# Reading the interface of a minibinder for an alphaproteobacterial regulator

The starting design is a helical minibinder of 63 residues, modelled against a regulator protein from Alphaproteobacteria.

Starting design: NLFPEFMSPEERADPRFQRVMRALEAYLEAERRGSLVSPAETERLKRETVRLYREFLARRAAQ

Target: MNAARKSTIAVVDDDVRVLESIEDLLESAGHSVRLFSSPQSLLERDVLRKIDCLIADIGMPVVDGFELRRRARNVRPDLPVIFITARHEAADQRRAAAESHHGFFRKPFDASALLAAVALAVLASSRGE

Here is the predicted structure of the unmutated complex.
Amino acid sequence: MNAARKSTIAVVDDDVRVLESIEDLLESAGHSVRLFSSPQSLLERDVLRKIDCLIADIGMPVVDGFELRRRARNVRPDLPVIFITARHEAADQRRAAAESHHGFFRKPFDASALLAAVALAVLASSRGE
Amino acid sequence: NLFPEFMSPEERADPRFQRVMRALEAYLEAERRGSLVSPAETERLKRETVRLYREFLARRAAQ
């Protein structure tokens, strides 16, 4: 029997409106969500062991999403990371696409596309099999 | 195609990635239909999706 087990998705973005929007979307799809308004809160706790996917804003001050991914991978090499960005310059988008193994999205993002990327990421990160 | 911004243009055109996306769509549809699809079929679709996606990611990492 395929028991309903919630995946836990961490979302890091310094814009509270974005955090709330993504939370609403992910919860509607049955995920458990942890919101962080800064990368430091995520990295200072044993949160990385307990999440199945990280959604990270690239444009955060101090520790951007690329650096956050690098630090998170030091703790969880297999943690799926999805980038989101408000940036529209082609070079920044090319870097995000090249460094994002599980996807990247511009804000505002397509809800169905984000949910699909999260579903793939969670499926790929299933531990204990 | 649901996911034009999800991957690079090159990856979106890759037949192996397109196969992953078709498998995911089938799995998500089975999940959405719930009791209209047997649990065994839903689990098969899930395993197929995981297998294909892991193979795709492994090829990316080898480059």

The binder covers a nonpolar helix face and a neighbouring loop on the target. From the binder's N-terminal loop, F3 lies against target A113 and A116, E5 forms a salt bridge with target R106, and F6 reaches both helix and loop. V20, L24 and Y27 of binder helix 2 cover target A116, L120 and L123. On binder helix 3, K46, T49 and V50 gather around target L123, while Y53, R54 and R60 supply hydrogen bonds. All structures and outcomes here are computed predictions, and none has been measured in an experiment.

1. How does the starting design respond to E5K+K46L+Y53W+R60W? It becomes far inferior by the score, so the start remains the current lead. E5K puts a positive charge where the binder pairs with target R106, and Y53W removes the hydroxyl from a residue that hydrogen-bonds to target H102. R60W gives up an arginine that bonds to the backbone of target S100 and H101, and K46L alters a contact with target L123. The variant cannot be placed reliably, and any of these changes could contribute.

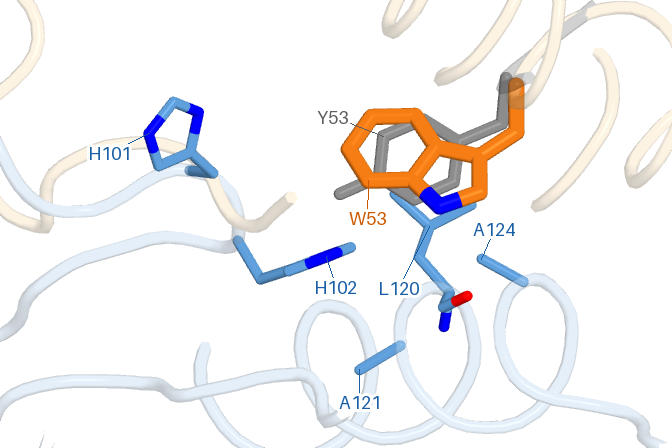
Y53W, laid onto the earlier pose near target H102, L120 and A124, with the old side chain gray, the new one orange and target residues blue. Here and below, any dashes link polar atoms that lie close in one sampled model; the description keeps to bonds found in a majority of the models.

2. What does K46R do on its own? It is predicted to bind more tightly and becomes the current lead. Both lysine and arginine rest against target L123 from helix 3, while elsewhere binder F6 loses its contact with target G103. Arginine's broad, flat end may cover the leucine better, but the contacts offer no clear explanation.

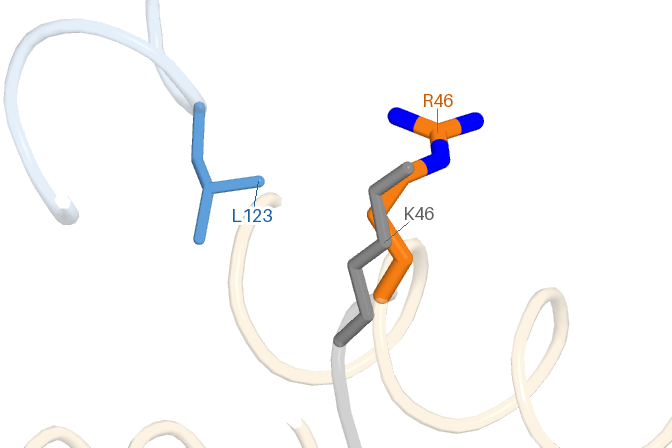
K46R beside target L123.

3. Where does F6T+Y53V leave the design? Predicted binding is much weaker, and the pair is dropped. In the current lead, F6 only grazes target H102 and G103, whereas Y53 hydrogen-bonds to H102 and lies against it, L120 and A124. Short, branched side chains probably cannot span the space these rings occupy, although there is no dependable pose to confirm it.

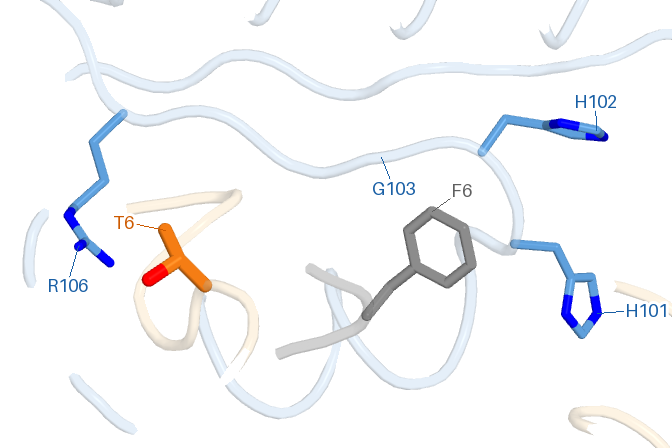
F6T, laid onto the earlier pose near target H101, H102, G103 and R106.

4. What comes of F3D+R16L? The variant is superior by the score and takes over as the current lead. Binder position 3 trades a faint contact with target F104 for one with A113, and position 16, on helix 2, has no lasting contact either way. Binder F6 regains target G103, and binder E5 meets target A113, though it also nears the like charge of target D110. The benefit may be indirect, through a resettled loop or leucine's preference for helices, and neither mutation can be credited alone.

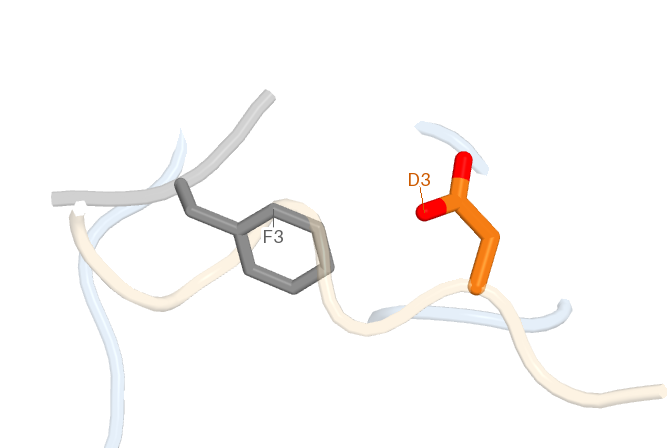
F3D, with the old binder laid onto the new pose and no target residue near enough to draw.

5. How does F6G+Y53W compare? By the score it is far inferior, and it is set aside. In the current lead, F6 nestles against target G103, F105, A113, A116, A117 and L120, and its backbone bonds to that of target F104. Glycine removes the ring and probably loosens the loop, while tryptophan may fit poorly in Y53's place beside target H102. No reliable pose emerges to separate these possibilities.

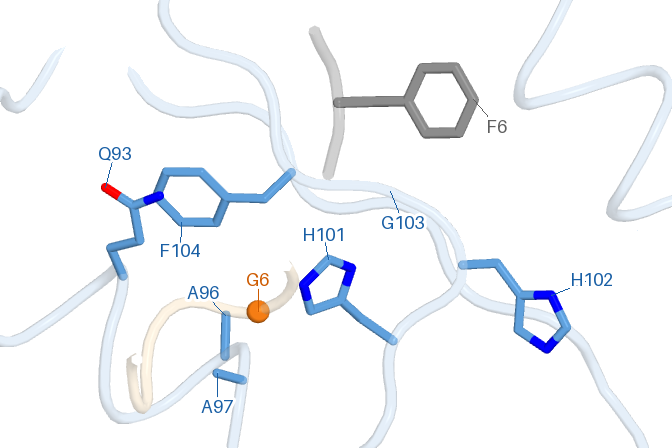
F6G, laid onto the earlier pose near target H102, G103 and F104.

6. What is the effect of D3I+F6W+Y27F+R60S? This variant is predicted to bind more weakly and is not kept. W6 still reaches target F105, A113 and A117, but lacks the contacts with A116 and L120 and the backbone bond to F104. S60 merely brushes target H101, losing arginine's hydrogen bond. F27 stays on target L123 and I3 remains marginal, so positions 6 and 60 are the likelier causes.

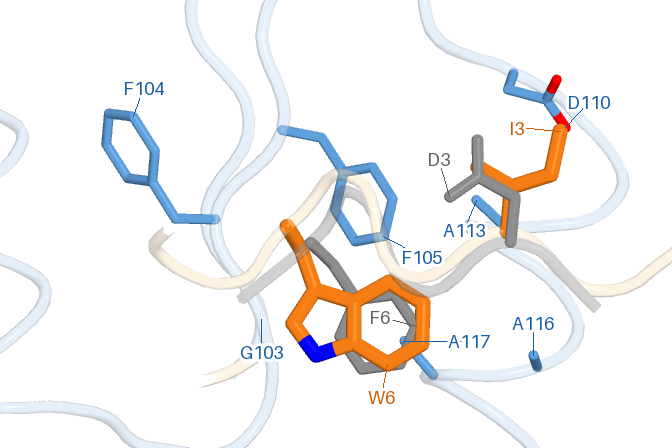
F6W and D3I near target F104, F105, A113, A116 and A117.

7. Which way does S8Q+R46V+V50I+R54M move the prediction? It points to much weaker binding, so the current lead stands. Methionine cannot reproduce R54's side-chain hydrogen bond to the backbone of target A124, and R46V and V50I reshape the cluster around target L123. Binder S8, in the loop, has no persistent contact to lose. The helix 3 changes look more suspect, but the variant's placement is too uncertain to tell.

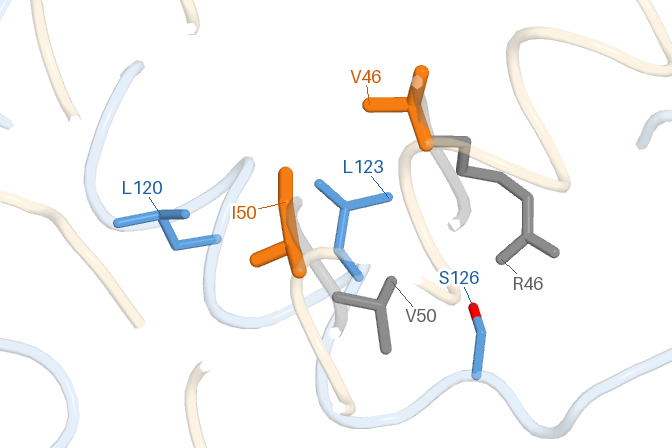
V50I and R46V, laid onto the earlier pose near target L120, L123 and S126.

8. What happens with L24T+R54W? The result is far inferior by the score and is discarded. Threonine puts a shorter, polar side chain where L24 covers target A116 and L120, and tryptophan replaces the arginine that bonds to the backbone of target A124. With no trustworthy pose, lost nonpolar cover and a lost hydrogen bond both remain plausible reasons.

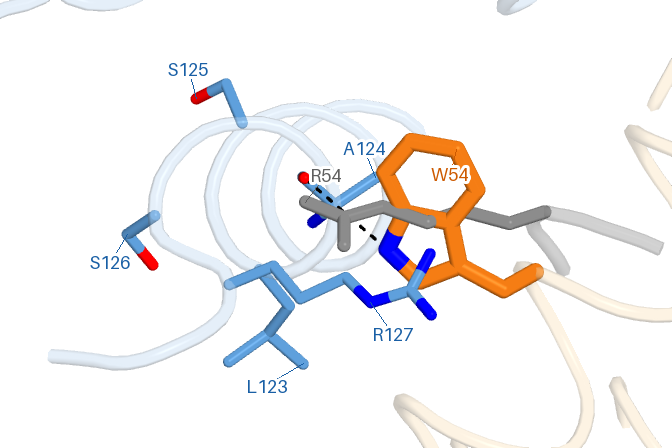
R54W near target L123, A124, S125, S126 and R127.

9. How does the single mutation M7L fare? Its predicted binding is weaker, so methionine stays. From the binder's loop, M7 leans on target H102, whereas leucine makes no consistent contact. Binder E5 and F6 also lose target A113, despite gains by binder P4 on target F104 and R106 and by binder L24 on target A119. Methionine's longer, unbranched chain seems to help seat this loop.

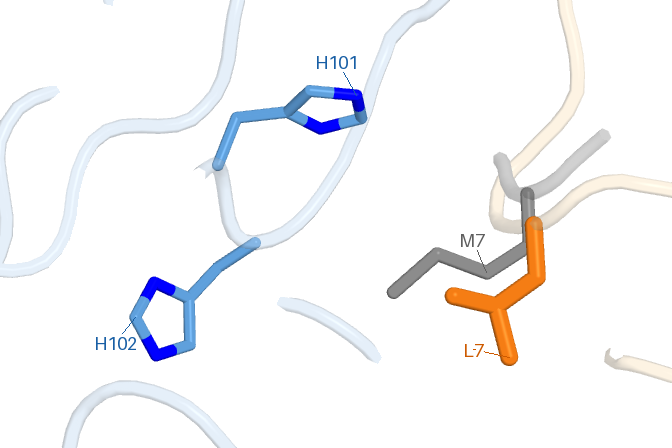
M7L beside target H101 and H102.

10. What about the opposite exchange on helix 2, L24M? It is predicted to bind much more weakly, and leucine is retained. M24 keeps target A116 and L120 and adds A119, yet the backbone hydrogen bond between binder F6 and target F104 disappears. Leucine's shape may set the helix in a way that lets the loop engage. Touching more residues does not necessarily mean a better fit.

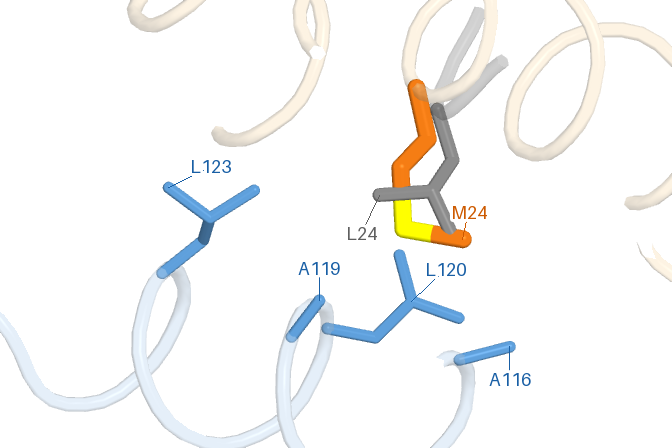
L24M against target A116, A119, L120 and L123.

11. What does Y27I+R60L yield? The score marks it as far inferior, leaving the current lead in place. Isoleucine replaces a broad ring lying on target L123. Leucine has no side-chain donor to replace the hydrogen bond from R60 to the backbone of target H101, and it may also miss target S100. Either loss could matter, as the variant has no well-defined position on the target.

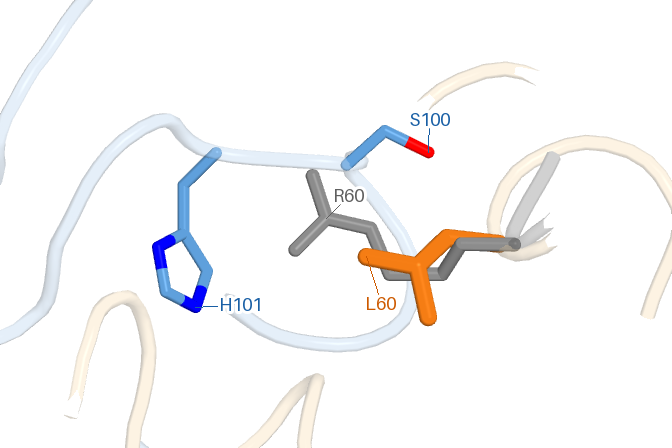
R60L, laid onto the earlier pose near target S100 and H101.

12. How does the design take F6Q+M7L+V50W+Y53M? It is expected to bind far more weakly, and none of the mutations is kept. F6Q puts a polar amide into a largely nonpolar site, Y53M gives up the tyrosine bonded to target H102, and V50W adds bulk beside target L123. M7L is already unfavorable alone. No convincing pose is found, and each mutation's share is unknown.

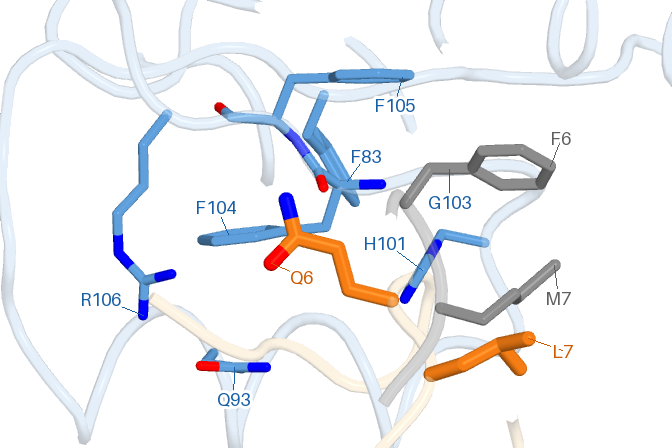
F6Q and M7L, laid onto the earlier pose near target H101, G103, F104 and F105.

13. Where does E5G+T42I+T49V+V50R land? It is about level by the score, so the current lead is unchanged. G5 gives up target A113 and a hydrogen bond to the backbone of target D110, but also removes a negative charge beside D110, which binder D3 now approaches. V49 and R50 both stay on target L123, with R50 adding bonds to the backbone of L123 and S125. Binder position 42 makes no regular contact in either form. Gains and losses may cancel, or each may be small.

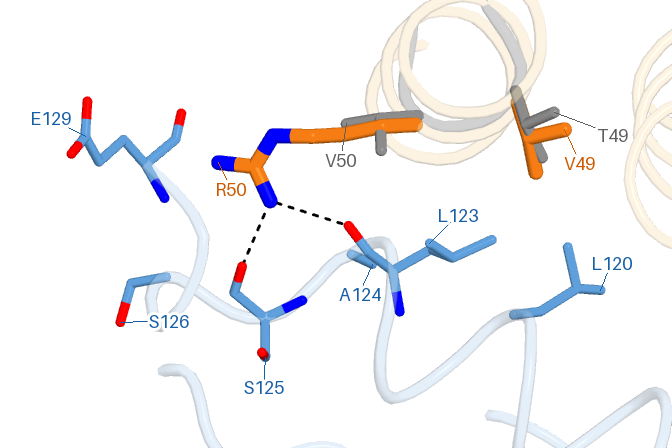
V50R and T49V near target L120, L123, A124 and S125.

14. What follows from D3P+P4G+L36P+T49V? Tighter binding is predicted, and this variant becomes the current lead. The pose shifts, and G4 forms a backbone hydrogen bond with target F104. Unlike proline, glycine has an amide hydrogen and bends freely, which may permit this pairing. Binder L2 gains target Q93 and F104, and binder E5 leaves target D110 and A113 for F104, while binder F6 loses target G103. P3 only skims the target, P36 has no stable contact, and V49 keeps threonine's place on target L123. The rearranged loop is a plausible cause, though no mutation is isolated.

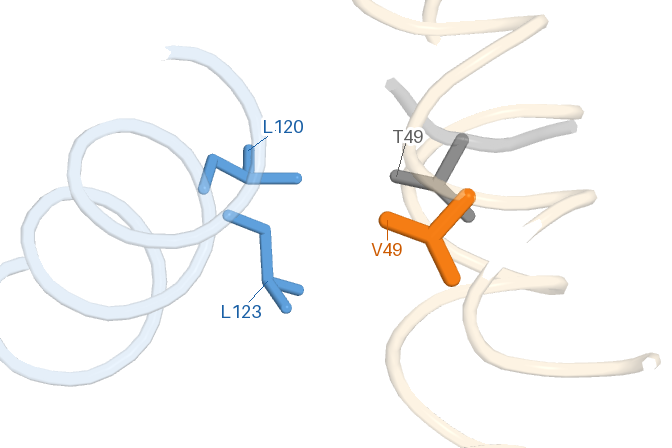
T49V beside target L120 and L123.

15. How does P3L+R60T perform? It is far inferior by the score and is not carried forward. Neither new residue keeps hold of the target, and R60's bond to the backbone of target H101 is gone. As the pose shifts, binder L2 loses target Q93 and F104 and binder G4 loses its backbone bond, although binder F6 regains target G103. Proline's rigidity may help organize this version of the loop, but that cannot be separated from the loss of R60.

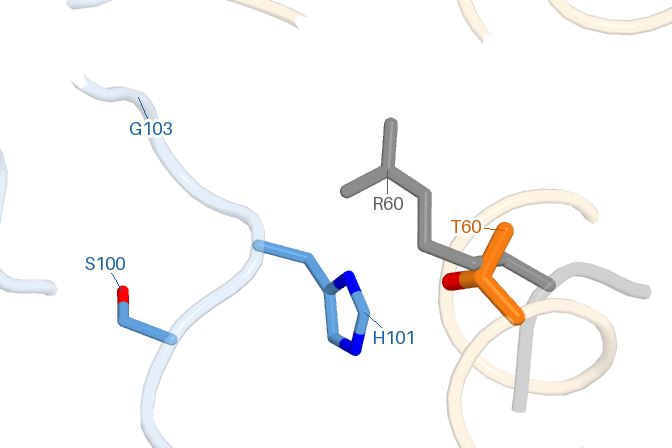
R60T near target S100, H101 and G103.

16. What results from E5M+V20F+M21I+Y53S? Modelled binding is much weaker, and the current lead holds. The binder adopts a different pose, with M5 against target S21, I22 and F109 in place of E5's contacts with target F104 and R106. Binder position 20 moves from target L120 to L115, A116 and A119, and binder I21 loses methionine's faint contacts. S53 retains only target L120. Extra bulk at position 20, together with the lost tyrosine and salt bridge, may undo the earlier seating.

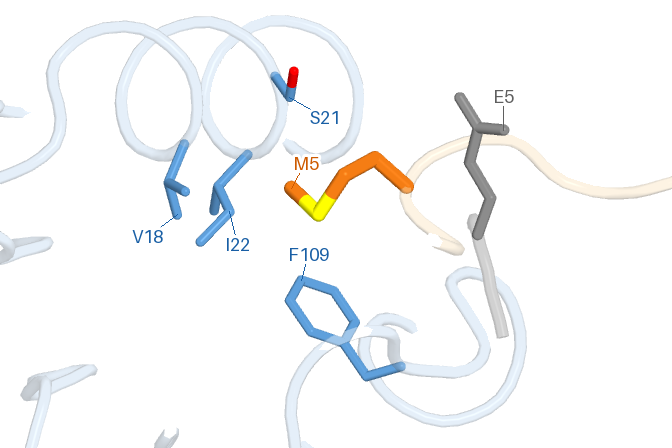
E5M near target V18, S21, I22 and F109, with the old binder laid onto the new pose.

The best design overall comes from trial 14. It carries F3P+P4G+R16L+L36P+K46R+T49V relative to the start and is far superior to it by the score.

Final design: NLPGEFMSPEERADPLFQRVMRALEAYLEAERRGSPVSPAETERLRREVVRLYREFLARRAAQ

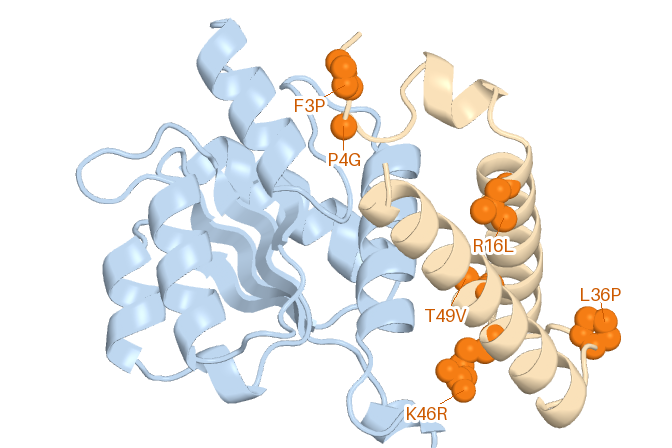
The whole final complex, with the target pale blue, the binder pale orange and side chains that differ from the start as orange spheres.

On the target's helix, the predictions favor closely fitted nonpolar cover. Binder F6 supplies a ring against target F105, A113, A116, A117 and L120, and binder V20 and L24 also cover L120, with leucine strongly preferred to methionine at 24. Binder Y27, R46, V49 and V50 surround target L123. Arginine is preferred to lysine at 46, while positions 49 and 50 appear to accept some variety.

Along the target's loop, the predictions favor backbone pairing of binder G4 and F6 with target F104, supported by nonpolar L2 and by E5's salt bridge to target R106. Methionine is preferred to leucine at binder position 7. From helix 3, tyrosine at 53 links target H102 to the helix face, and arginines at 54 and 60 reach the backbone of target A124 and H101.

The changes to avoid are those that replace the rings at binder positions 6 and 53, reshape L24, or remove the arginines at 54 and 60. Of these warnings, only the one about L24 is backed by a single mutation, and the rest are inferred from combinations.